Substitutions in a nanobody designed against thioredoxin

The target is thioredoxin from Eubacteriales: MILDILETNYDKYVINNKDLIILDFGATNCGPCKILDKTLEEIEDKNKNIIIGKVNIEHSPSIAIKYGVMSVPTIVILKENKVIQKISGLKDKEFIEKLINNS

The starting nanobody, numbered sequentially along its chain: QVQLVQSGGGLVQAGGSLRLSCAASVRSFRIVITGWYRQAPGKQRELVADIYSSGITRYADSGKGRFTISRDNAKNTVYLQMNRLKPEDTAVYYCHALLLGDNYRFAWGQGTQVTVSS

Here is the predicted structure of the unmutated complex.
Amino acid sequence: MILDILETNYDKYVINNKDLIILDFGATNCGPCKILDKTLEEIEDKNKNIIIGKVNIEHSPSIAIKYGVMSVPTIVILKENKVIQKISGLKDKEFIEKLINNS
Amino acid sequence: QVQLVQSGGGLVQAGGSLRLSCAASVRSFRIVITGWYRQAPGKQRELVADIYSSGITRYADSGKGRFTISRDNAKNTVYLQMNRLKPEDTAVYYCHALLLGDNYRFAWGQGTQVTVSS
């Protein structure tokens, strides 16, 4: 189950966490975002050690701005509080799994 | 095509006031959110205030009670009235918009310097 990341809980789930984190930037009216969300849910179900958080850019624009997100969908992969990948556009499951496994 | 053009800013003594303006030139986009961020030397860019298409406003604590965001929909212009300015308000101020056309996009103005002397 993907967490909703808000400006109010961002520190708790992202800053205070050294594990591999995927931030999924999306919006309410975004078809490709919905497709990516389903892909990320499948990855999370198979990978218990990965935190996946959804950031709605309409609700939490300051988080998107922090990572230089210019469009949706975009994922940002963090490890030890550092950005290791930023990927714009829809990507399939195999592409994302390869990035996770090589991290 | 999107362009955000800022005006206002400059040097003012502590206790003074400034009004910042940001005119949006947008075609085929609706403005979902618009507002202001600022960045002081050596600091991260931070929210100052924004306003949603619904009319809901948000203010950062640092300017609450002193700053007012408003919008003129006919001119596609957002304003930030800054009163009782402090040296701590010295920063580059950037107007910002979240736009919706075929997809969502962010846009930024060029930035304007606000300097508050003691």

All structures and effects here were computed, and none has been confirmed by experiment.

The first trial changed the binder's Ile33 to Leu, Tyr52 to His and Asn103 to Phe. In simulations, this variant bound about as favorably as the reference, meaning the best design so far, which at this point was the starting one. In CDR1, Leu33 kept the target's Pro61 but let go of Glu58. In CDR2, His52 still hydrogen bonded to the target's Glu58, while in CDR3, Phe103 lost the bond to the Val72 backbone. New contacts from the binder's Val32 and Tyr104 may have offset the losses. The reference stayed.

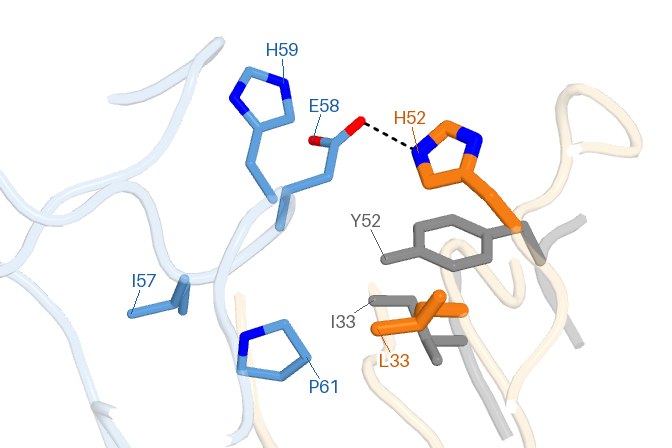
Ile33 to Leu and Tyr52 to His near the target's Glu58 and Pro61, with old side chains gray, new ones orange and target residues blue. Only one of the repeated predictions is pictured each time, with dashes for its possible hydrogen bonds; the description keeps to bonds found in a majority of the models.

Val32 to Thr, Ile33 to Val and Phe106 to Met probably left the binder holding the target much less tightly. No reliable complex emerged. In CDR3, Phe106 had rested against the target's Ile57, Pro61, Ala64 and Met70, and a flexible methionine may cover that greasy patch less well than a flat ring. The two CDR1 substitutions could also have contributed.

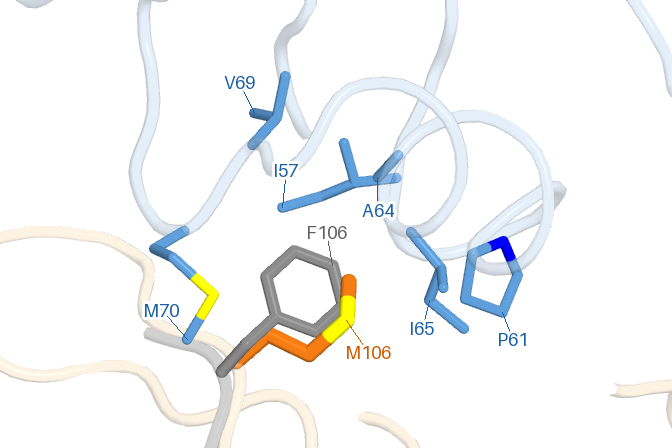
Phe106 to Met among the target's Ile57, Pro61, Ala64 and Met70.

Asp50 to Leu with His96 to Met greatly improved predicted binding. Asp50 in CDR2 had only grazed the target's Pro61, and His96 at the base of CDR3 had hardly reached its Ile65. Leu50 and Met96 settled against those same residues, and the binder's framework Tyr37 gained a hydrogen bond to the target's Ser62. Nonpolar side chains plausibly suited this helix face better, since burying polar groups costs them their water. Both substitutions were carried into the new reference.

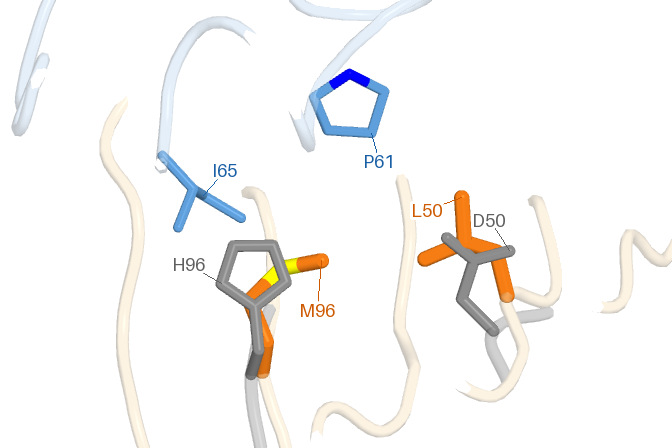
Asp50 to Leu and His96 to Met beside the target's Pro61 and Ile65.

Let's talk about Leu98 to Ile, Asn103 to Glu and Tyr104 to Ile, all in CDR3. Together they hurt predicted binding badly, leaving no trustworthy placement on the target. Leu98 had lain against the target's Ile57 and Glu58, Asn103 had bonded to the Val72 backbone, and Tyr104 had spanned Ala27, Ile57, Glu58 and Val72. This trial alone could not say which change mattered.

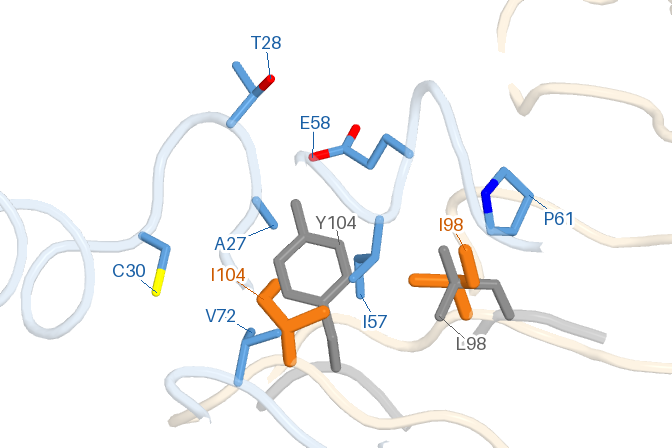
Tyr104 to Ile and Leu98 to Ile near the target's Ala27, Ile57, Glu58 and Val72.

The variant with Tyr52 to Asn, Asn103 to Tyr and Phe106 to Tyr was predicted to be a far weaker binder than the reference. Positions 52 and 103 lost their hydrogen bonds to the target's backbone. Of the target residues Phe106 had touched, Tyr106 kept Ile65 but lost Ile57, Pro61 and Ala64. The added hydroxyl may have been unwelcome in that nonpolar patch.

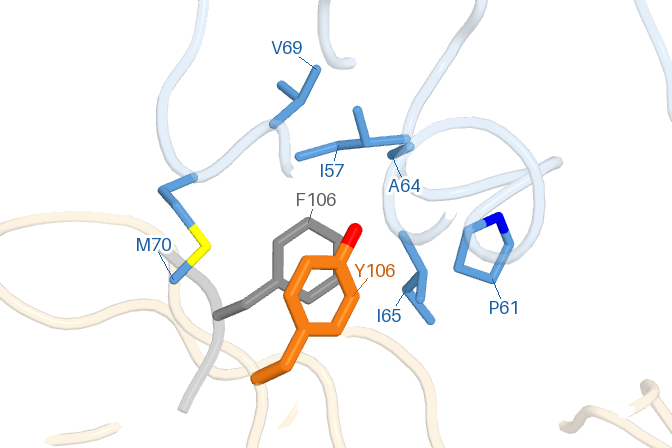
Phe106 to Tyr among the target's Ile57, Pro61, Ala64 and Ile65.

With Thr34 to Ser, Asn103 to Glu and Tyr104 to Ile, the simulated complex formed more favorably than the reference's did. Position 34 in CDR1 had no lasting contact either way, and Glu103 only brushed the target's Ser71. Ile104 gave up tyrosine's hydrogen bond to the target's Glu58, but sat against Ala27 and Val72 and paired backbone to backbone with Val72. The binder's Phe106 paired likewise with the target's Met70, while Arg105 met Ser71. A β-branched residue like isoleucine favors an extended backbone, which may have helped CDR3 line up along this target loop.

This became the reference. Its two CDR3 substitutions had also appeared alongside Leu98 to Ile, so that substitution was the likely culprit there, unless Ser34 made the difference here.

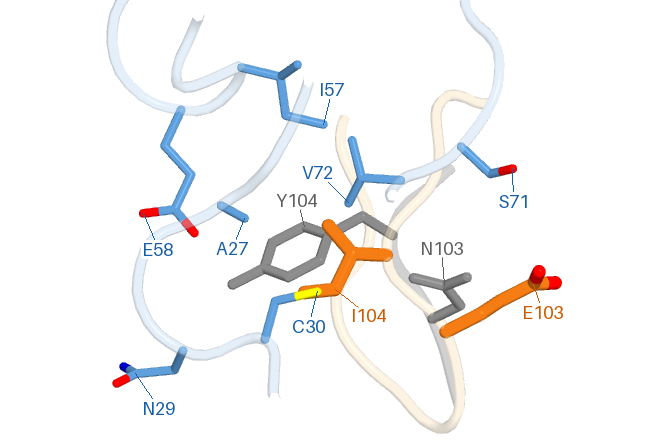
Tyr104 to Ile and Asn103 to Glu beside the target's Ala27, Ser71 and Val72.

Tyr52 to Gly with Arg105 to Gln was expected to leave the binder far more loosely attached. Tyr52 had only skimmed the target's Glu58, His59 and Pro61, and glycine made no lasting contact. Gln105 lost the target's Ser71, and neighboring Ile104 lost both Ala27 and its backbone pairing with Val72. That disturbance of CDR3 may have outweighed the few contacts gained elsewhere.

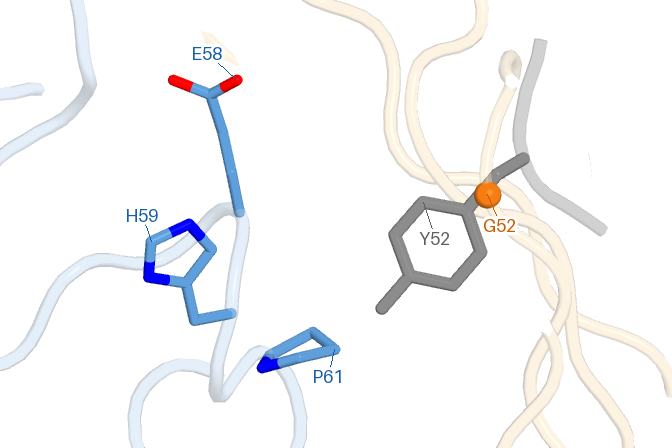
Tyr52 to Gly near the target's Glu58, His59 and Pro61.

Ile33 to Pro, Leu98 to Trp and Ile104 to Val sharply weakened modelled binding. Pro33 added the target's Pro61, and Trp98 left Glu58 to spread from Ile57 across Val69 to Val72. But Val104 lost the target's Ala27 and the backbone pairing, Phe106 lost Ile57, and Tyr37 lost its bond to Ser62. The bulky indole may have won its contacts by crowding out its neighbors.

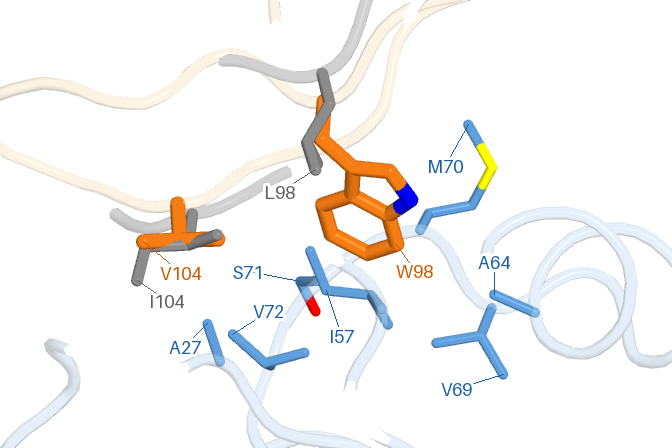
Ile104 to Val and Leu98 to Trp near the target's Ala27, Ile57, Met70 and Val72.

Now take Ile33 to Phe, Tyr52 to Phe and Leu98 to Gln. They did heavy damage to predicted binding, and the binder found no dependable position. Ile33 and Leu98 had both leaned on the target's Glu58, with Leu98 also covering Ile57. A polar amide is a poor substitute against isoleucine, though the larger ring at 33 or the missing hydroxyl at 52 could share the blame.

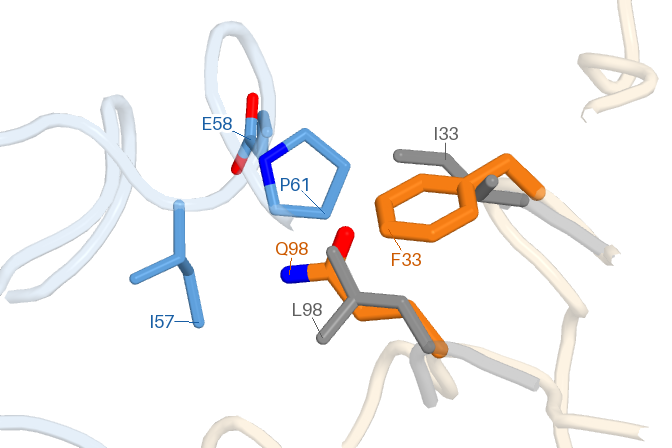
Leu98 to Gln and Ile33 to Phe, laid onto the reference's pose, near the target's Ile57, Glu58 and Pro61.

The variant carrying Tyr52 to Lys, Arg58 to Pro and Phe106 to Gly was computed to be much weaker than the reference. Its placement was uncertain. The binder's Arg58 in CDR2 had made a salt bridge with the target's Glu7 and a hydrogen bond to the His59 backbone, neither of which proline can offer. Glycine at 106 also removed the ring that had covered the target's central nonpolar patch.

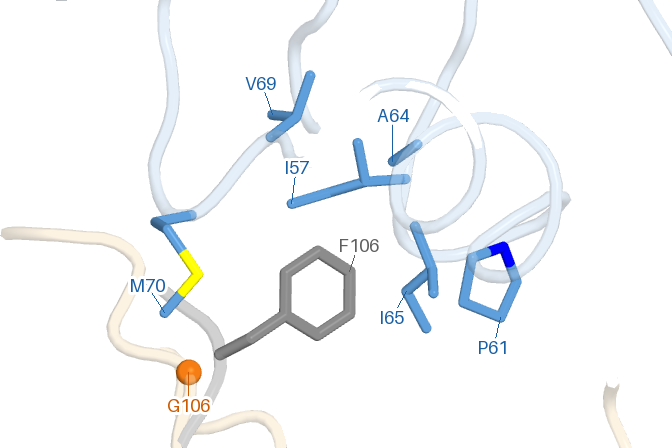
Phe106 to Gly, laid onto the reference's pose, among the target's Ile57, Pro61, Ala64 and Met70.

In simulations, the variant with Leu50 to Phe, Ile104 to Val and Phe106 to Pro bound far less favorably than the reference. No convincing complex formed. Ile104 and Phe106 had paired with the target's backbone at Val72 and Met70. Proline lacks both an aromatic ring and a backbone NH, so it may have disrupted packing and pairing at once, though it was not tested alone.

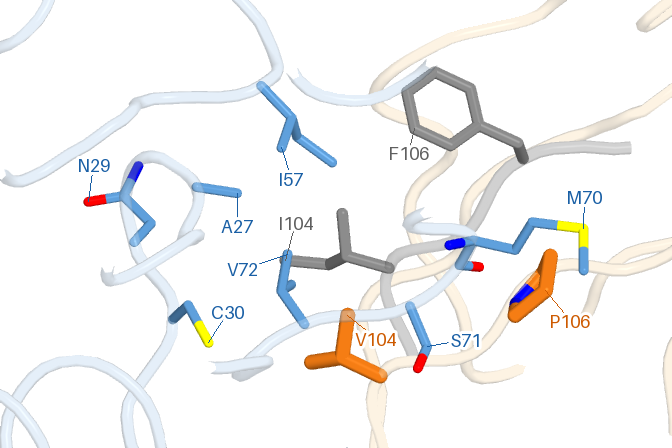
Ile104 to Val and Phe106 to Pro near the target's Ala27, Met70 and Val72.

Ile33 to Phe, Met96 to Trp and Ile104 to Asn probably loosened the binder's grip a great deal. The variant could not be placed with confidence. Larger rings replaced side chains that had fitted against the target's Glu58 and Ile65, and a polar group replaced the one on Ala27 and Val72. Either crowding or lost nonpolar contact could have been responsible.

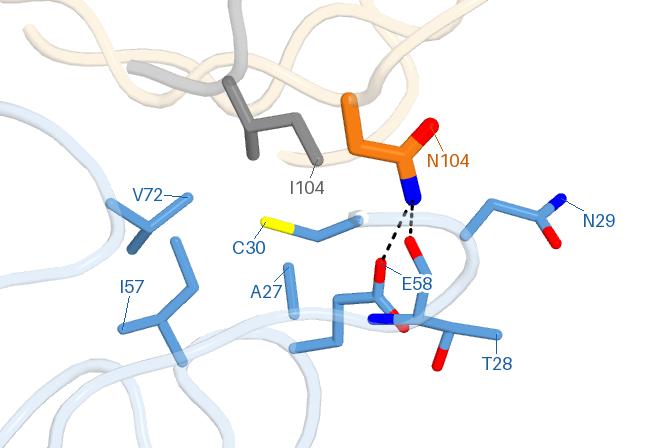
Ile104 to Asn near the target's Ala27 and Val72.

Ile33 to Leu, Leu98 to Phe and Ile104 to Leu greatly weakened predicted binding. Again there was no reliable complex. All three positions stayed nonpolar, so shape seemed to matter as well as greasiness. Phenylalanine may not have fitted where Leu98 met the target's Ile57 and Glu58, and leucine branches differently from the isoleucine that had lain on Ala27 and Val72.

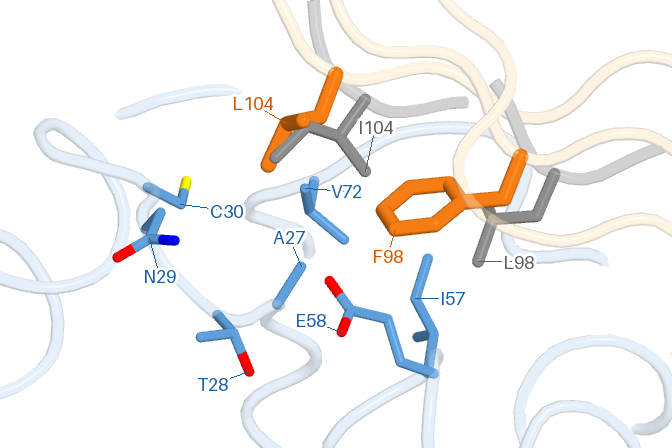
Ile104 to Leu and Leu98 to Phe near the target's Ala27, Ile57, Glu58 and Val72.

Consider Ile33 to Leu, Ile56 to Thr and Leu100 to Ser. These helped predicted binding. Leu33 touched the target's Glu58 just as isoleucine had, and neither position 56 in CDR2 nor 100 in CDR3 made lasting contact before or after. The binder's Leu50 regained its packing against the target's Pro61, but otherwise the contacts did little to explain the gain. All three went into the new reference.

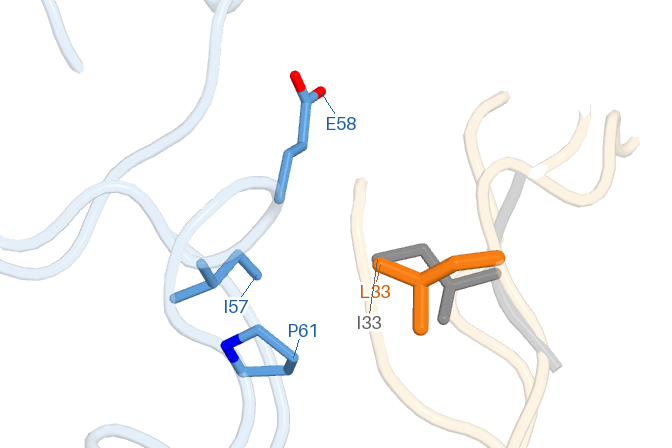
Ile33 to Leu beside the target's Ile57, Glu58 and Pro61.

The Leu98 to Ser and Arg105 to Ile variant was predicted to be a much weaker binder than the reference. It had no well-defined position on the target. Serine is small and polar, and presumably could not cover the target's Ile57 and Glu58 as leucine had. The residue that had rested on the target's Ser71 changed too, so the two effects could not be separated.

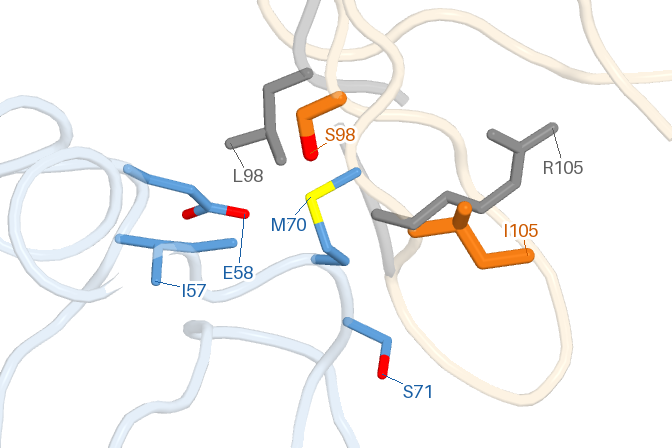
Leu98 to Ser and Arg105 to Ile near the target's Ile57, Glu58 and Ser71.

With Leu33 to Asp, Leu50 to Phe and Ile104 to Leu, simulated binding was far less favorable than for the reference. The binder shifted on the target. Asp33 hydrogen bonded to the target's Asn29 but sat close to Glu58, where like charges would repel. Phe50 moved from the target's Pro61 to Glu58, and Leu104 kept its Val72 pairing but lost Ala27. The binder's Tyr37 also lost its hold on the target's Ser62 and Ile65.

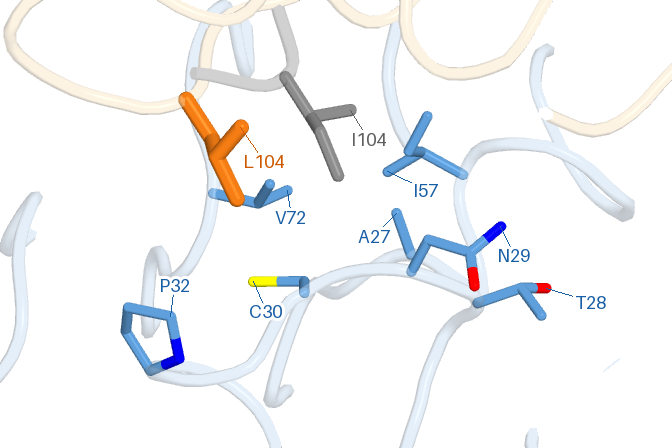
Ile104 to Leu near the target's Ala27, Cys30 and Val72.

Tyr52 to Arg with Phe106 to Gln probably left the binder holding on much less tightly. No credible complex resulted. Tyr52 had bonded to the backbone of the target's Glu58, and Phe106 had covered Ile57, Pro61, Ala64, Ile65 and Met70. Any attraction between arginine and the nearby glutamate apparently could not make up for losing both rings.

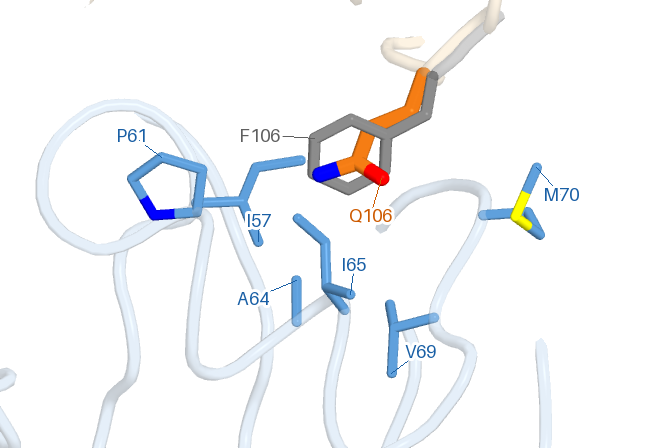
Phe106 to Gln among the target's Ile57, Pro61, Ala64, Ile65 and Met70.

Val32 to Tyr, Leu50 to Met and Ile104 to Trp weakened computed binding. Tyr32 and Met50 kept their predecessors' partners, the target's Glu58 and Pro61. Trp104 kept the Val72 pairing, left Cys30, reached Ile57 and Glu58, and bonded to the Asn29 backbone. However, the binder's Leu33 and Leu98 both lost the target's Glu58, suggesting that the new rings displaced existing contacts.

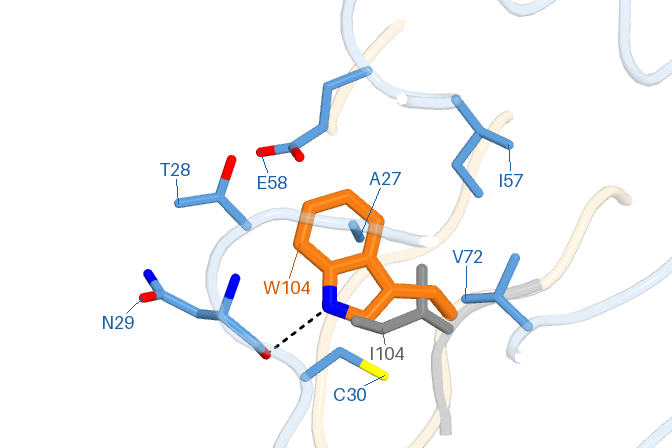
Ile104 to Trp near the target's Asn29, Ile57, Glu58 and Val72.

Let's look at Leu50 to Asp, Glu103 to Asn and Ile104 to Tyr, each a return to the starting residue. They hurt predicted binding. Tyr104 recovered its hydrogen bond to the target's Glu58 and kept the Val72 pairing, while Asn103 only brushed the target. Asp50 hardly reached the target's Pro61, and the binder's Arg58 lost its salt bridge with Glu7. The recovered bond apparently did not cover those losses.

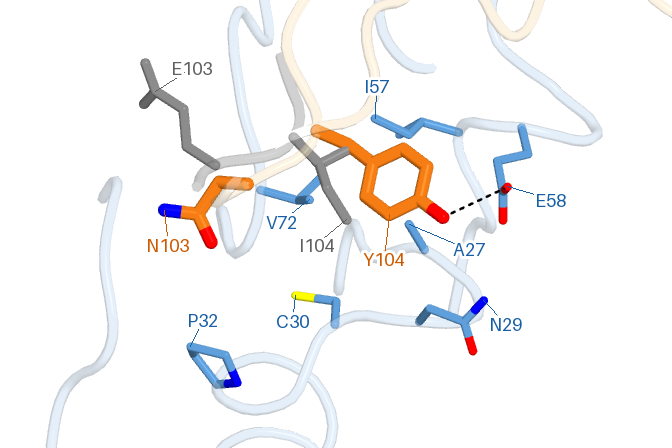
Ile104 to Tyr and Glu103 to Asn near the target's Asn29, Pro32, Glu58 and Val72.

The best design overall was therefore the reference made with Ile33 to Leu, Ile56 to Thr and Leu100 to Ser, which also carried Ser34, Leu50, Met96, Glu103 and Ile104. It was predicted to bind far better than the start, with a confidently modelled interface.

Its sequence was: QVQLVQSGGGLVQAGGSLRLSCAASVRSFRIVLSGWYRQAPGKQRELVALIYSSGTTRYADSGKGRFTISRDNAKNTVYLQMNRLKPEDTAVYYCMALLSGDEIRFAWGQGTQVTVSS

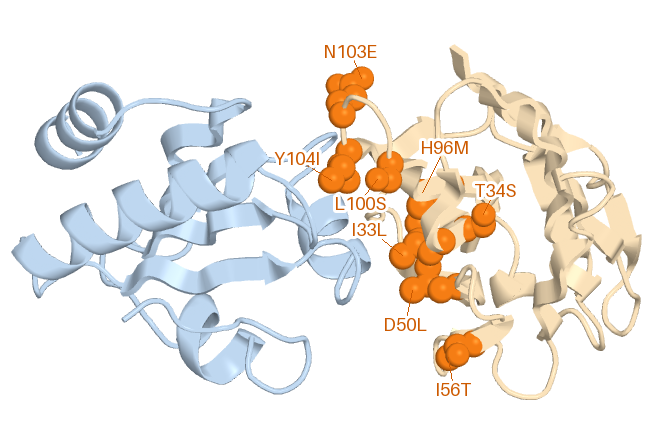
The whole final complex, with the target pale blue, the binder pale orange and side chains that differ from the start as orange spheres.

For this target, the predictions favored a closely fitted nonpolar CDR3. The binder's Phe106 covered the target's Ile57, Pro61, Ala64, Ile65 and Met70, and Leu98 lay against Ile57 and Glu58. Every variant that replaced either did far worse, although always with other substitutions present. At binder position 104 they favored a compact isoleucine against the target's Ala27, Cys30 and Val72, with the backbones of 104 and 106 pairing with Val72 and Met70 and Arg105 resting on Ser71.

Around that core, the predictions favored Leu50 and Met96 facing the target's helix at Pro61 and Ile65, supported by framework Tyr37 and Trp108, and leucine or isoleucine at binder position 33. The polar links came from the binder's Tyr37 to the target's Ser62, Tyr52 to the Glu58 backbone, and Arg58 to Glu7. Histidine was the only replacement at 52 seen in a variant that held level. The predictions argued against acid near the target's Glu58, polar groups on its nonpolar patch, proline in the paired stretch of CDR3, and large rings that gain contacts at their neighbors' expense.